# Mutating an antibody Fv against Pcc1

The starting design is an antibody Fv modelled on the transcription factor Pcc1 from Archaeoglobales.

Target: MLFCDGEVRIKHNFAEIISRALKPDDTQWNETTFEGDEIILRVKTPKIGSMMNAFDDYFLNLKAAFSVLKSLER

Starting design: VH: QVQLVQSGGEVKKPGASVKVSCKASGYTFTDSFISWVRQAPGQGLEWMGWIDPEHDFVNYEQKFQGRVTMTTDTSTGTAYMELRSLTSDDTAVYYCARSNLLDEDGRLLLAMDVWGQGTTVTVSS VL: DIQLTQSPDSLAVSLGERATINCKSSQSLSSSDSDANPLAWYQQKPGQPPKLLIYWASTRHSGVPDRFSGSGSGTDFTLTISSLQAEDVAVYYCQQAALFFSTFGGGTKVDIK

Backbone model:
Amino acid sequence: MLFCDGEVRIKHNFAEIISRALKPDDTQWNETTFEGDEIILRVKTPKIGSMMNAFDDYFLNLKAAFSVLKSLER
Amino acid sequence: QVQLVQSGGEVKKPGASVKVSCKASGYTFTDSFISWVRQAPGQGLEWMGWIDPEHDFVNYEQKFQGRVTMTTDTSTGTAYMELRSLTSDDTAVYYCARSNLLDEDGRLLLAMDVWGQGTTVTVSS
Amino acid sequence: DIQLTQSPDSLAVSLGERATINCKSSQSLSSSDSDANPLAWYQQKPGQPPKLLIYWASTRHSGVPDRFSGSGSGTDFTLTISSLQAEDVAVYYCQQAALFFSTFGGGTKVDIK
Repeated sequence: MLFCDGEVRIKHNFAEIISRALKPDDTQWNETTFEGDEIILRVKTPKIGSMMNAFDDYFLNLKAAFSVLKSLER
Repeated sequence: QVQLVQSGGEVKKPGASVKVSCKASGYTFTDSFISWVRQAPGQGLEWMGWIDPEHDFVNYEQKFQGRVTMTTDTSTGTAYMELRSLTSDDTAVYYCARSNLLDEDGRLLLAMDVWGQGTTVTVSS
Repeated sequence: DIQLTQSPDSLAVSLGERATINCKSSQSLSSSDSDANPLAWYQQKPGQPPKLLIYWASTRHSGVPDRFSGSGSGTDFTLTISSLQAEDVAVYYCQQAALFFSTFGGGTKVDIK
């Protein structure tokens, strides 16, 4: 079966810092990087539903990471 | 009452840019995302992207990456969508919509429950 | 990557009769871990913005009349208008409404026969 290769780009002024706070350590199939002001998540999953779940979880983790980073800058 | 009011229609030449505004009222602006959707004459709906005004996260449909910029001004409760390098294929009605992030069984969904009136952008030489 | 195909392209139904609109996804919208289907339905009348009818495939949005219902899961979804009224003449769109990779079906025009 072919795998679904997905890439999501989320623009943010603090893309590098947020990306570094989100190190992927709970699956072997995803990678978090950045390019300029874009956070990039790449995933490889056997089904598109699994890919969408991964991106949903990733986004919730982004929100949590940014909230923590904002509290430290205060 | 929740309301989104968009800026007026525009006529542009190829190569120009357009910036459409979307003024929100009747709810806490940062509680919801703003999505942008366009509709070419006689055609269906085409999703362009969303912006989260609370955290400033932005996601664009791949077709528009590099040409579109979505921003907000939280002090006025206004969202903006700028589309650059216009061609005649960009002639459309552009809508903003309030998008509520919903969670069910570990899945996320953006429901567009309130829509602006639309802004007609015409690109002609 | 996901394509939504609506059928039929247009539909003529007598007043008071049932209208059935289909939306087929090229890939399943659900997963083995979840029964949730991020599928929404919209109504658009000429010269107006779309209005949300249904989300999560079957949950009716507030203020939408009971004659509208959504069903289906995975790849096959249906919008049903149980008794067509004159004000239901419109184009109907399905949407894959996930946070990422959102897309719309091509639309189904509903007219009175």

Numbering is sequential along each chain. Antibody residues are marked VH or VL, and unmarked residues belong to the target. All structures and binding effects are computed estimates that still need experimental testing.

The Fv covers a helix and a neighbouring strand. CDR-H2 hydrogen-bonds to the backbone along the strand and sets VH Phe57 against the helix. CDR-L3 lies across both elements, while CDR-H3 reaches Asp56. Each mutant is compared with the template, the best design so far.

## VH Gly106Pro + VH Arg107Gln + VH Leu108Ile + VL Leu99Phe

In CDR-H3, VH Gly106 grazes the helix, VH Arg107 forms a salt bridge with Asp56, and VH Leu108 contacts Asp56 and Leu60. VL Leu99 rests on Phe59.

Introducing these mutations sharply lowers predicted affinity, and no reliable pose emerges. Glutamine cannot form the salt bridge, and proline may distort the loop.

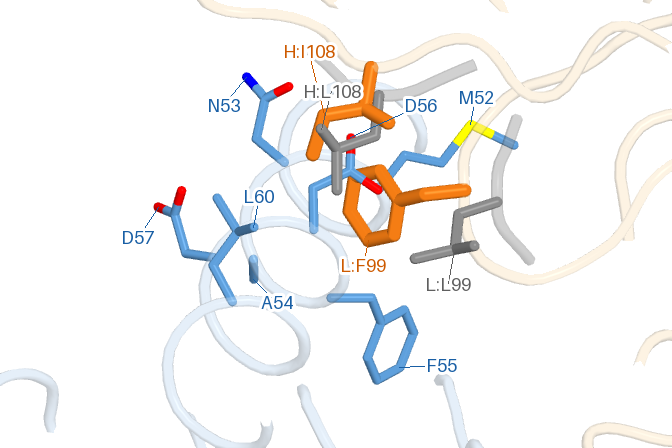
VL Leu99Phe and VH Leu108Ile are overlaid on the template's pose near Phe55, Asp56 and Leu60, with old side chains gray, new ones orange and target residues blue. The close-ups each come from a single predicted structure, whose polar contacts are dashed; the text counts only contacts that most of the models share.

## VH His55Leu + VH Gly106Ala + VL Ser32Arg + VL Phe100Ser

VH His55 touches His12, Lys63 and Phe66, and VL Phe100 covers Val8, Ile10, Phe55 and Phe59. VH Gly106 is marginal, and VL Ser32 has no stable contact.

Set against the template, predicted binding is far inferior, with placement uncertain. Serine probably leaves the hydrophobic patch uncovered.

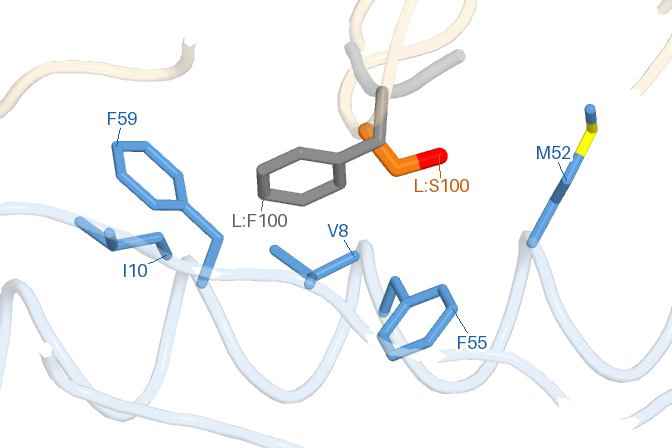
VL Phe100Ser is overlaid on the template's pose beside Val8, Ile10, Phe55 and Phe59.

## VH Asn59Met + VL Gln27Asn + VL Leu99Asn + VL Phe101Leu

VH Asn59 hydrogen-bonds to the Arg9 backbone. VL Gln27 meets Ile48, VL Leu99 meets Phe59, and VL Phe101 nestles among Val8, Met51, Met52 and Phe55.

Predicted affinity is severely compromised, and the pose is unresolved. Methionine lacks the hydrogen-bonding amide, and both CDR-L3 mutations shed nonpolar surface, any of which could matter.

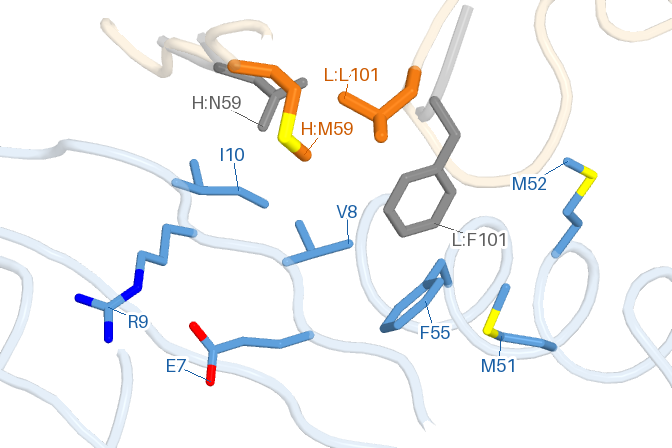
VL Phe101Leu and VH Asn59Met are overlaid on the template's pose near Val8, Arg9 and Met52.

## VH Phe57Leu + VH Leu101Phe + VH Arg107Ile + VL Ser28Ala

VH Phe57 sits among Ile10, His12, Ile18, Phe59, Leu62, Lys63 and Phe66, and VH Arg107 pairs with Asp56. VH Leu101 and VL Ser28 only brush the target.

For predicted binding, the set is strongly detrimental, giving no dependable pose. Leucine may underfill the ring's pocket, while isoleucine cannot pair with aspartate.

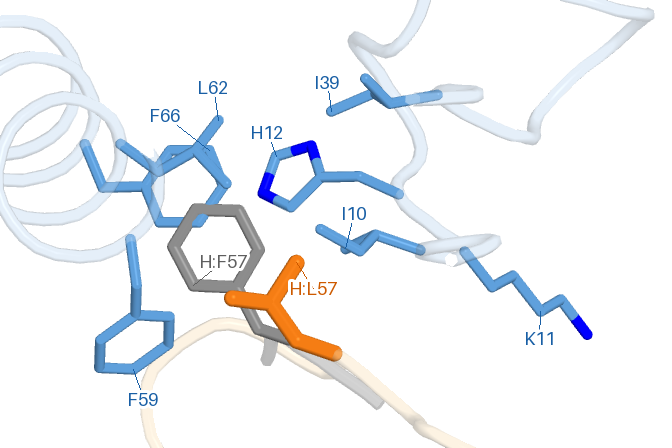
VH Phe57Leu is shown with Ile10, His12, Phe59, Leu62 and Phe66.

## VH Phe33Ser + VL Ser30Thr + VL Ser31Thr + VL Phe101Gly

VH Phe33, in CDR-H1, leans on Phe59. Both CDR-L1 serines lie by Gly49, and VL Phe101 contacts Val8, Met51, Met52 and Phe55.

Our model suggests these mutations greatly hinder recognition, and it cannot place the Fv with confidence. Losing two aromatic rings is a likelier cause than adding two methyl groups.

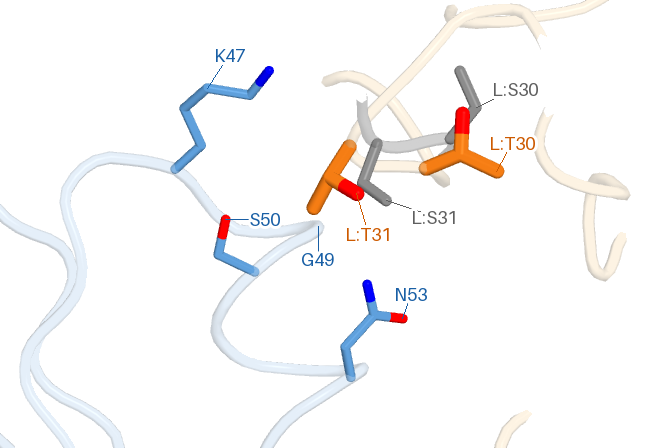
VL Ser30Thr and VL Ser31Thr are overlaid on the template's pose near Lys47, Gly49 and Asn53.

## VL Ser32Arg + VL Ala98Gly + VL Phe100Ser + VL Phe101Tyr

VL Ser32 is free of steady contact and VL Ala98 skims Met52. The two phenylalanines share Val8 and Phe55.

The mutant is predicted to be strongly affinity-lowering, with no trustworthy pose. Both rings give way to hydroxyl-bearing side chains, which probably suit this oily surface poorly.

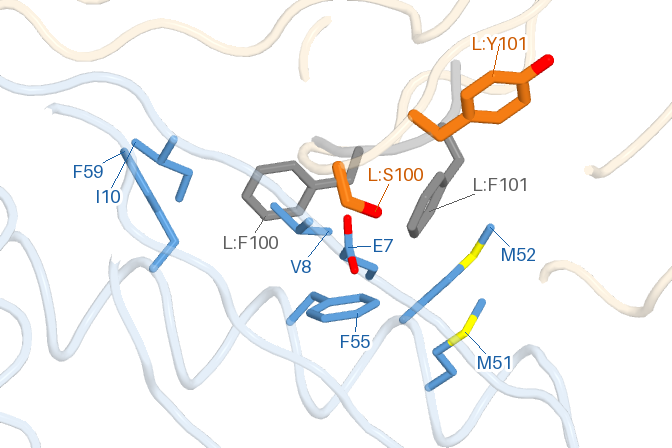
VL Phe100Ser and VL Phe101Tyr are overlaid on the template's pose beside Val8, Met52 and Phe55.

## VH Leu101Pro + VL Ser31Asn + VL Leu99Ile + VL Phe100Tyr

VH Leu101 grazes Phe59 and Lys63, and VL Ser31 touches Gly49. VL Leu99 and VL Phe100 both press on Phe59.

Introducing this set greatly lowers predicted affinity and leaves the pose in doubt. Tyrosine keeps the ring but may bury an unpaired hydroxyl, and proline could also reshape CDR-H3.

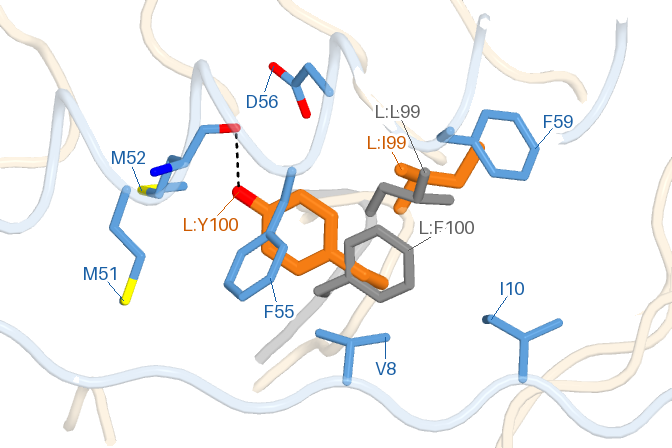
VL Phe100Tyr and VL Leu99Ile are shown with Val8, Ile10, Phe55 and Phe59.

## VH Asp52Ser + VH Arg107Phe + VL Gln27Val + VL Phe100Ile

VH Asp52 brushes Phe59, VH Arg107 pairs with Asp56, VL Gln27 meets Ile48, and VL Phe100 spans strand and helix.

Against the template, predicted binding is much poorer, without a settled pose. The salt bridge is no longer possible, and isoleucine may not reach as far as the ring.

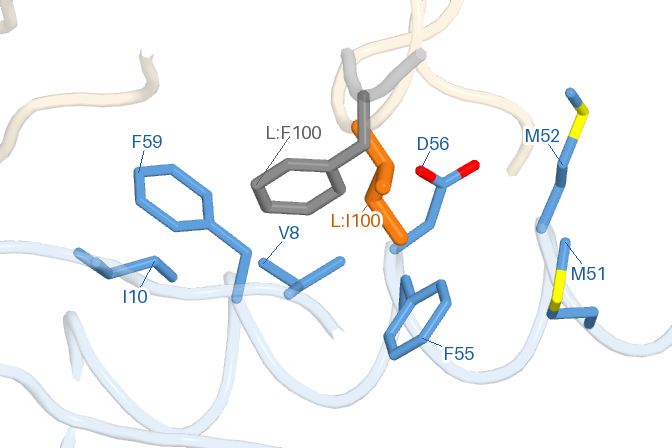
VL Phe100Ile is overlaid on the template's pose near Val8, Ile10, Phe55 and Phe59.

## VH Asp103Arg + VH Leu108Phe + VL Ser34Asn + VL His61Ala

VH Leu108 lies against Asp56 and Leu60 and hydrogen-bonds to Asp56 through its backbone. The other three residues make no steady contact.

Predicted affinity is improved, and this mutant becomes the template. VH Phe108 keeps the old contacts and adds Phe59. VH Arg103 just reaches Asp57 and Leu60, VL Asn34 grazes Asn53, and VL Ala61 stays clear. Extra aromatic packing and a positive charge near the acidic residues may both help, though neither is isolated.

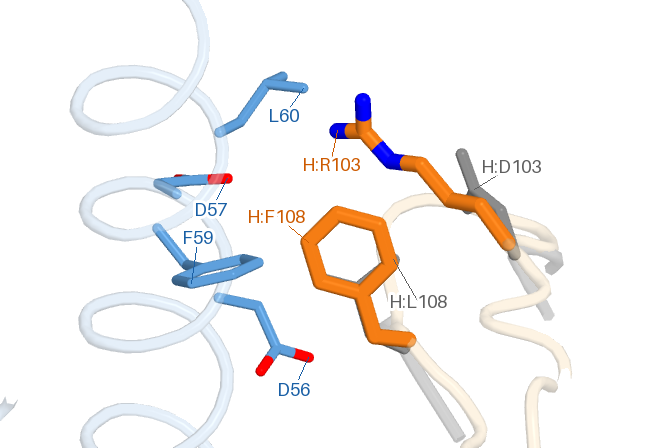
VH Leu108Phe and VH Asp103Arg are shown with Asp56, Asp57, Phe59 and Leu60.

## VH Trp50Ile + VH Gly106Ala + VH Phe108Pro + VL Gln27Met

VH Trp50 and VH Phe108 both touch Phe59. VH Gly106 skims Asp56 and Asp57, and VL Gln27 meets Ile48.

For predicted binding, these mutations are highly detrimental, and no convincing pose remains. Phe59 loses two aromatic partners, and proline has no backbone NH to offer Asp56, both plausible costs.

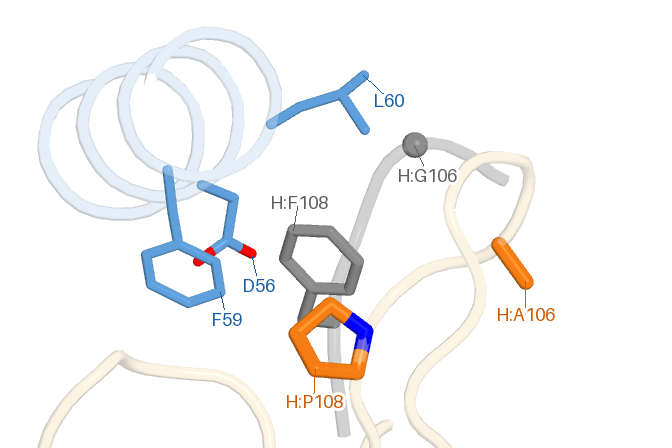
VH Phe108Pro and VH Gly106Ala are overlaid on the template's pose near Asp56, Phe59 and Leu60.

## VH Phe33Ile + VL Leu99Arg

Both original residues rest against Phe59.

Our model suggests the pair severely hinders recognition, leaving placement uncertain. A smaller side chain and a new charge probably disrupt the nonpolar enclosure around Phe59.

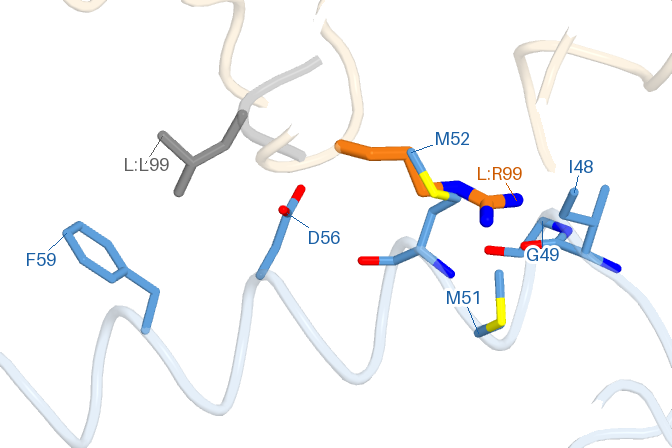
VL Leu99Arg is overlaid on the template's pose near Met52, Asp56 and Phe59.

## VH Asp105Gly + VL Asp35Gly

Neither aspartate, in CDR-H3 and CDR-L1 respectively, steadily touches the target.

The mutant is predicted to be affinity-enhancing and becomes the template. The glycines make no steady contact either, so contacts do not explain the gain. Less repulsion from Asp56 and Asp57, or easier loop bending, might contribute.

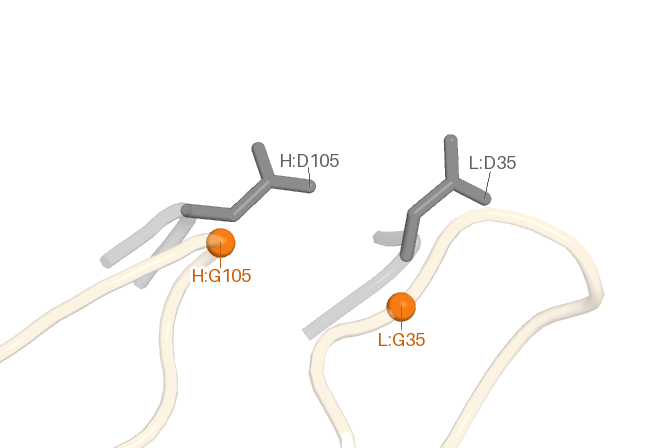
VH Asp105Gly and VL Asp35Gly are shown, with no target residue near enough to draw.

## VH Asp56Gly + VH Val58Ile + VL Ser31Gly + VL Ala98Ser

VH Asp56 grazes Lys11 and His12, and VH Val58 pairs backbone to backbone with Lys11. VL Ser31 touches Gly49 and now hydrogen-bonds to Asn53, while VL Ala98 has no stable contact.

Introducing these mutations raises predicted affinity, and all are carried into the template. VH Ile58 keeps the backbone bond and adds packing against Lys11, a possible source of the gain. VH Gly56 and VL Ser98 touch the target only lightly, as does VL Gly31, which gives up the hydrogen bond.

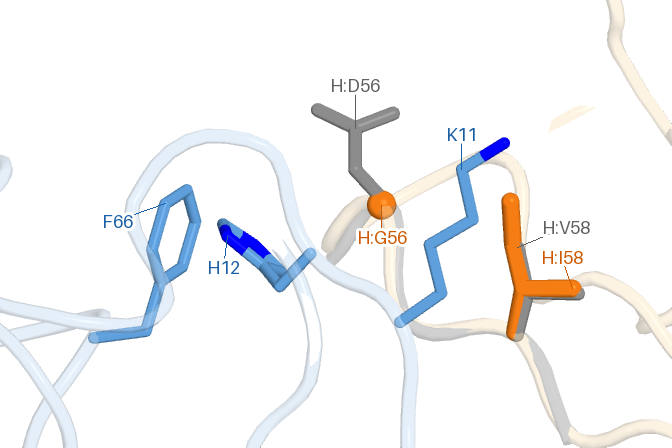
VH Val58Ile and VH Asp56Gly are shown with Lys11, His12 and Phe66.

## VH Asp52Arg + VH Gly106Leu + VH Phe108Met + VL Phe100Gly

VH Asp52 and VH Gly106 sit at the helix's edge. VH Phe108 contacts Asp56, Phe59 and Leu60, and VL Phe100 covers the Val8 and Ile10 patch.

Set against the template, predicted binding is far inferior, with no reliable pose. Glycine probably leaves a cavity, and the bulkier edge residues may crowd the interface.

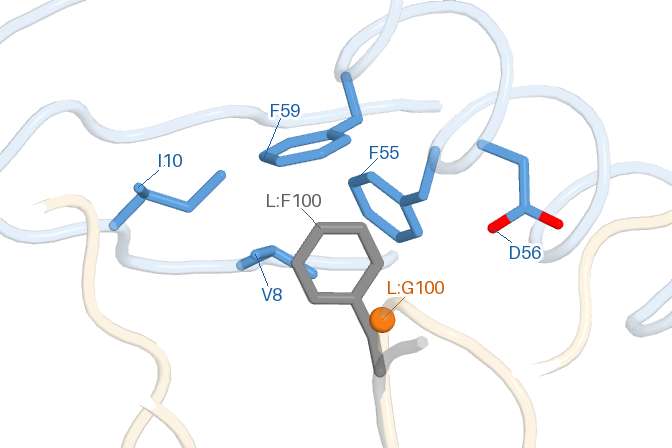
VL Phe100Gly is overlaid on the template's pose beside Val8, Ile10, Phe55 and Phe59.

## VH His55Tyr + VH Gly56Leu + VH Ile58Leu + VH Arg107Tyr

VH His55 meets His12 and Phe66, and VH Gly56 and VH Ile58 lie by Lys11. VH Arg107 touches Met52, hydrogen-bonds to Asn53 and pairs with Asp56.

Predicted affinity is heavily compromised. The CDR-H2 contacts persist, and new hydrogen bonds join VH Tyr55 to Ser67, VH Gly106 to Asn53, and VH Tyr107 to the Gly49 backbone. These apparently cannot make up for the arginine's lost salt bridge and hydrogen bond.

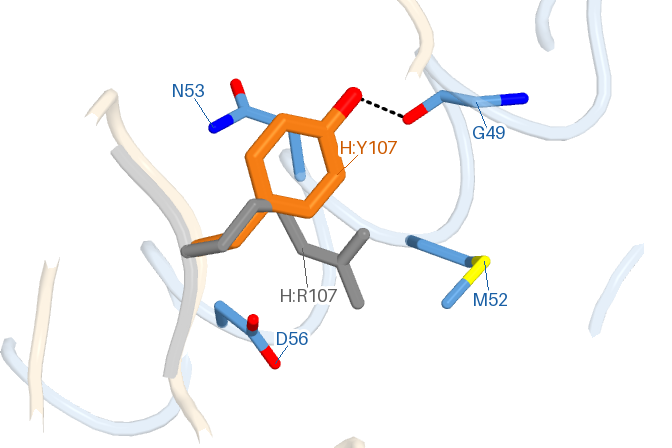
VH Arg107Tyr is shown with Gly49, Met52, Asn53 and Asp56.

## VH Gly56Glu + VH Gly106Pro + VH Arg107His + VL Phe101Trp

Both glycines are peripheral. VH Arg107 engages Met52, Asn53 and Asp56, and VL Phe101 contacts Val8, Met52 and Phe55.

For predicted binding, the set is strongly detrimental. VH Glu56 gains a salt bridge with Lys70 and VL Trp101 adds Met51, but VH His107 retains only the Asn53 hydrogen bond, and VH Phe108 leaves Phe59. The central losses seem to outweigh the additions.

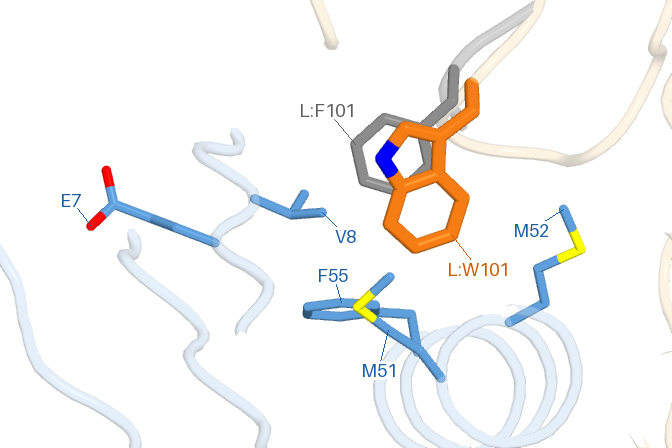
VL Phe101Trp is shown with Val8, Met51, Met52 and Phe55.

## VH Ile58Val + VH Arg107Asn + VH Phe108Tyr + VL Phe100Ile

VH Ile58 lies along Lys11, VH Arg107 and VH Phe108 both bond to Asp56, and VL Phe100 bridges strand and helix.

Our model suggests these mutations greatly hinder recognition, and the pose is unresolved. Losing the charge and the CDR-L3 ring together is a likely cause.

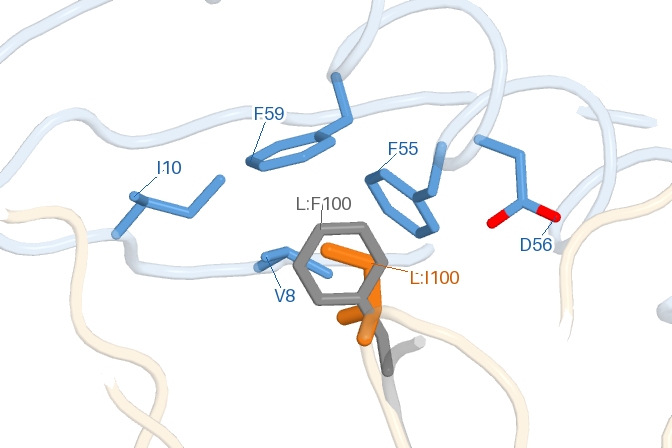
VL Phe100Ile is overlaid on the template's pose near Val8, Ile10, Phe55 and Phe59.

## What Pcc1 asks of a binder

The best design is the last template, which combines VH Asp56Gly + Val58Ile + Asp103Arg + Asp105Gly + Leu108Phe with VL Ser31Gly + Ser34Asn + Asp35Gly + His61Ala + Ala98Ser. It is predicted to bind far better than the start, in a confidently modelled pose where VH Arg103 forms a salt bridge with Asp57.

Final design: VH: QVQLVQSGGEVKKPGASVKVSCKASGYTFTDSFISWVRQAPGQGLEWMGWIDPEHGFINYEQKFQGRVTMTTDTSTGTAYMELRSLTSDDTAVYYCARSNLLREGGRFLLAMDVWGQGTTVTVSS VL: DIQLTQSPDSLAVSLGERATINCKSSQSLSGSDNGANPLAWYQQKPGQPPKLLIYWASTRASGVPDRFSGSGSGTDFTLTISSLQAEDVAVYYCQQASLFFSTFGGGTKVDIK

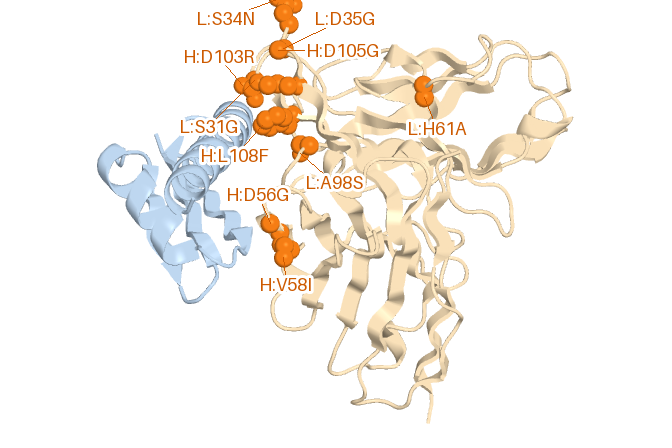
The final complex shows the target in pale blue, the binder in pale orange and the mutated side chains as orange spheres.

The predictions favor a hydrophobic, largely aromatic core. VH Phe33, VH Trp50, VH Phe108 and VL Leu99 surround Phe59, while VH Phe57, VL Phe100 and VL Phe101 cover the surface between strand and helix. Along the strand, they favor keeping the hydrogen bonds from VH Asn59 to Arg9, VH Ile58 to Lys11 and VH His55 to His12. Facing Asp56 and Asp57, they favor VH Arg107 and VH Arg103, with fewer aspartates in the binder's loops.

They disfavor shrinking the core rings, adding polar groups among them, or trading the Asp56 salt bridge for contacts elsewhere. Because every mutant combines mutations, these preferences are inferred from patterns, and no single substitution is tested alone.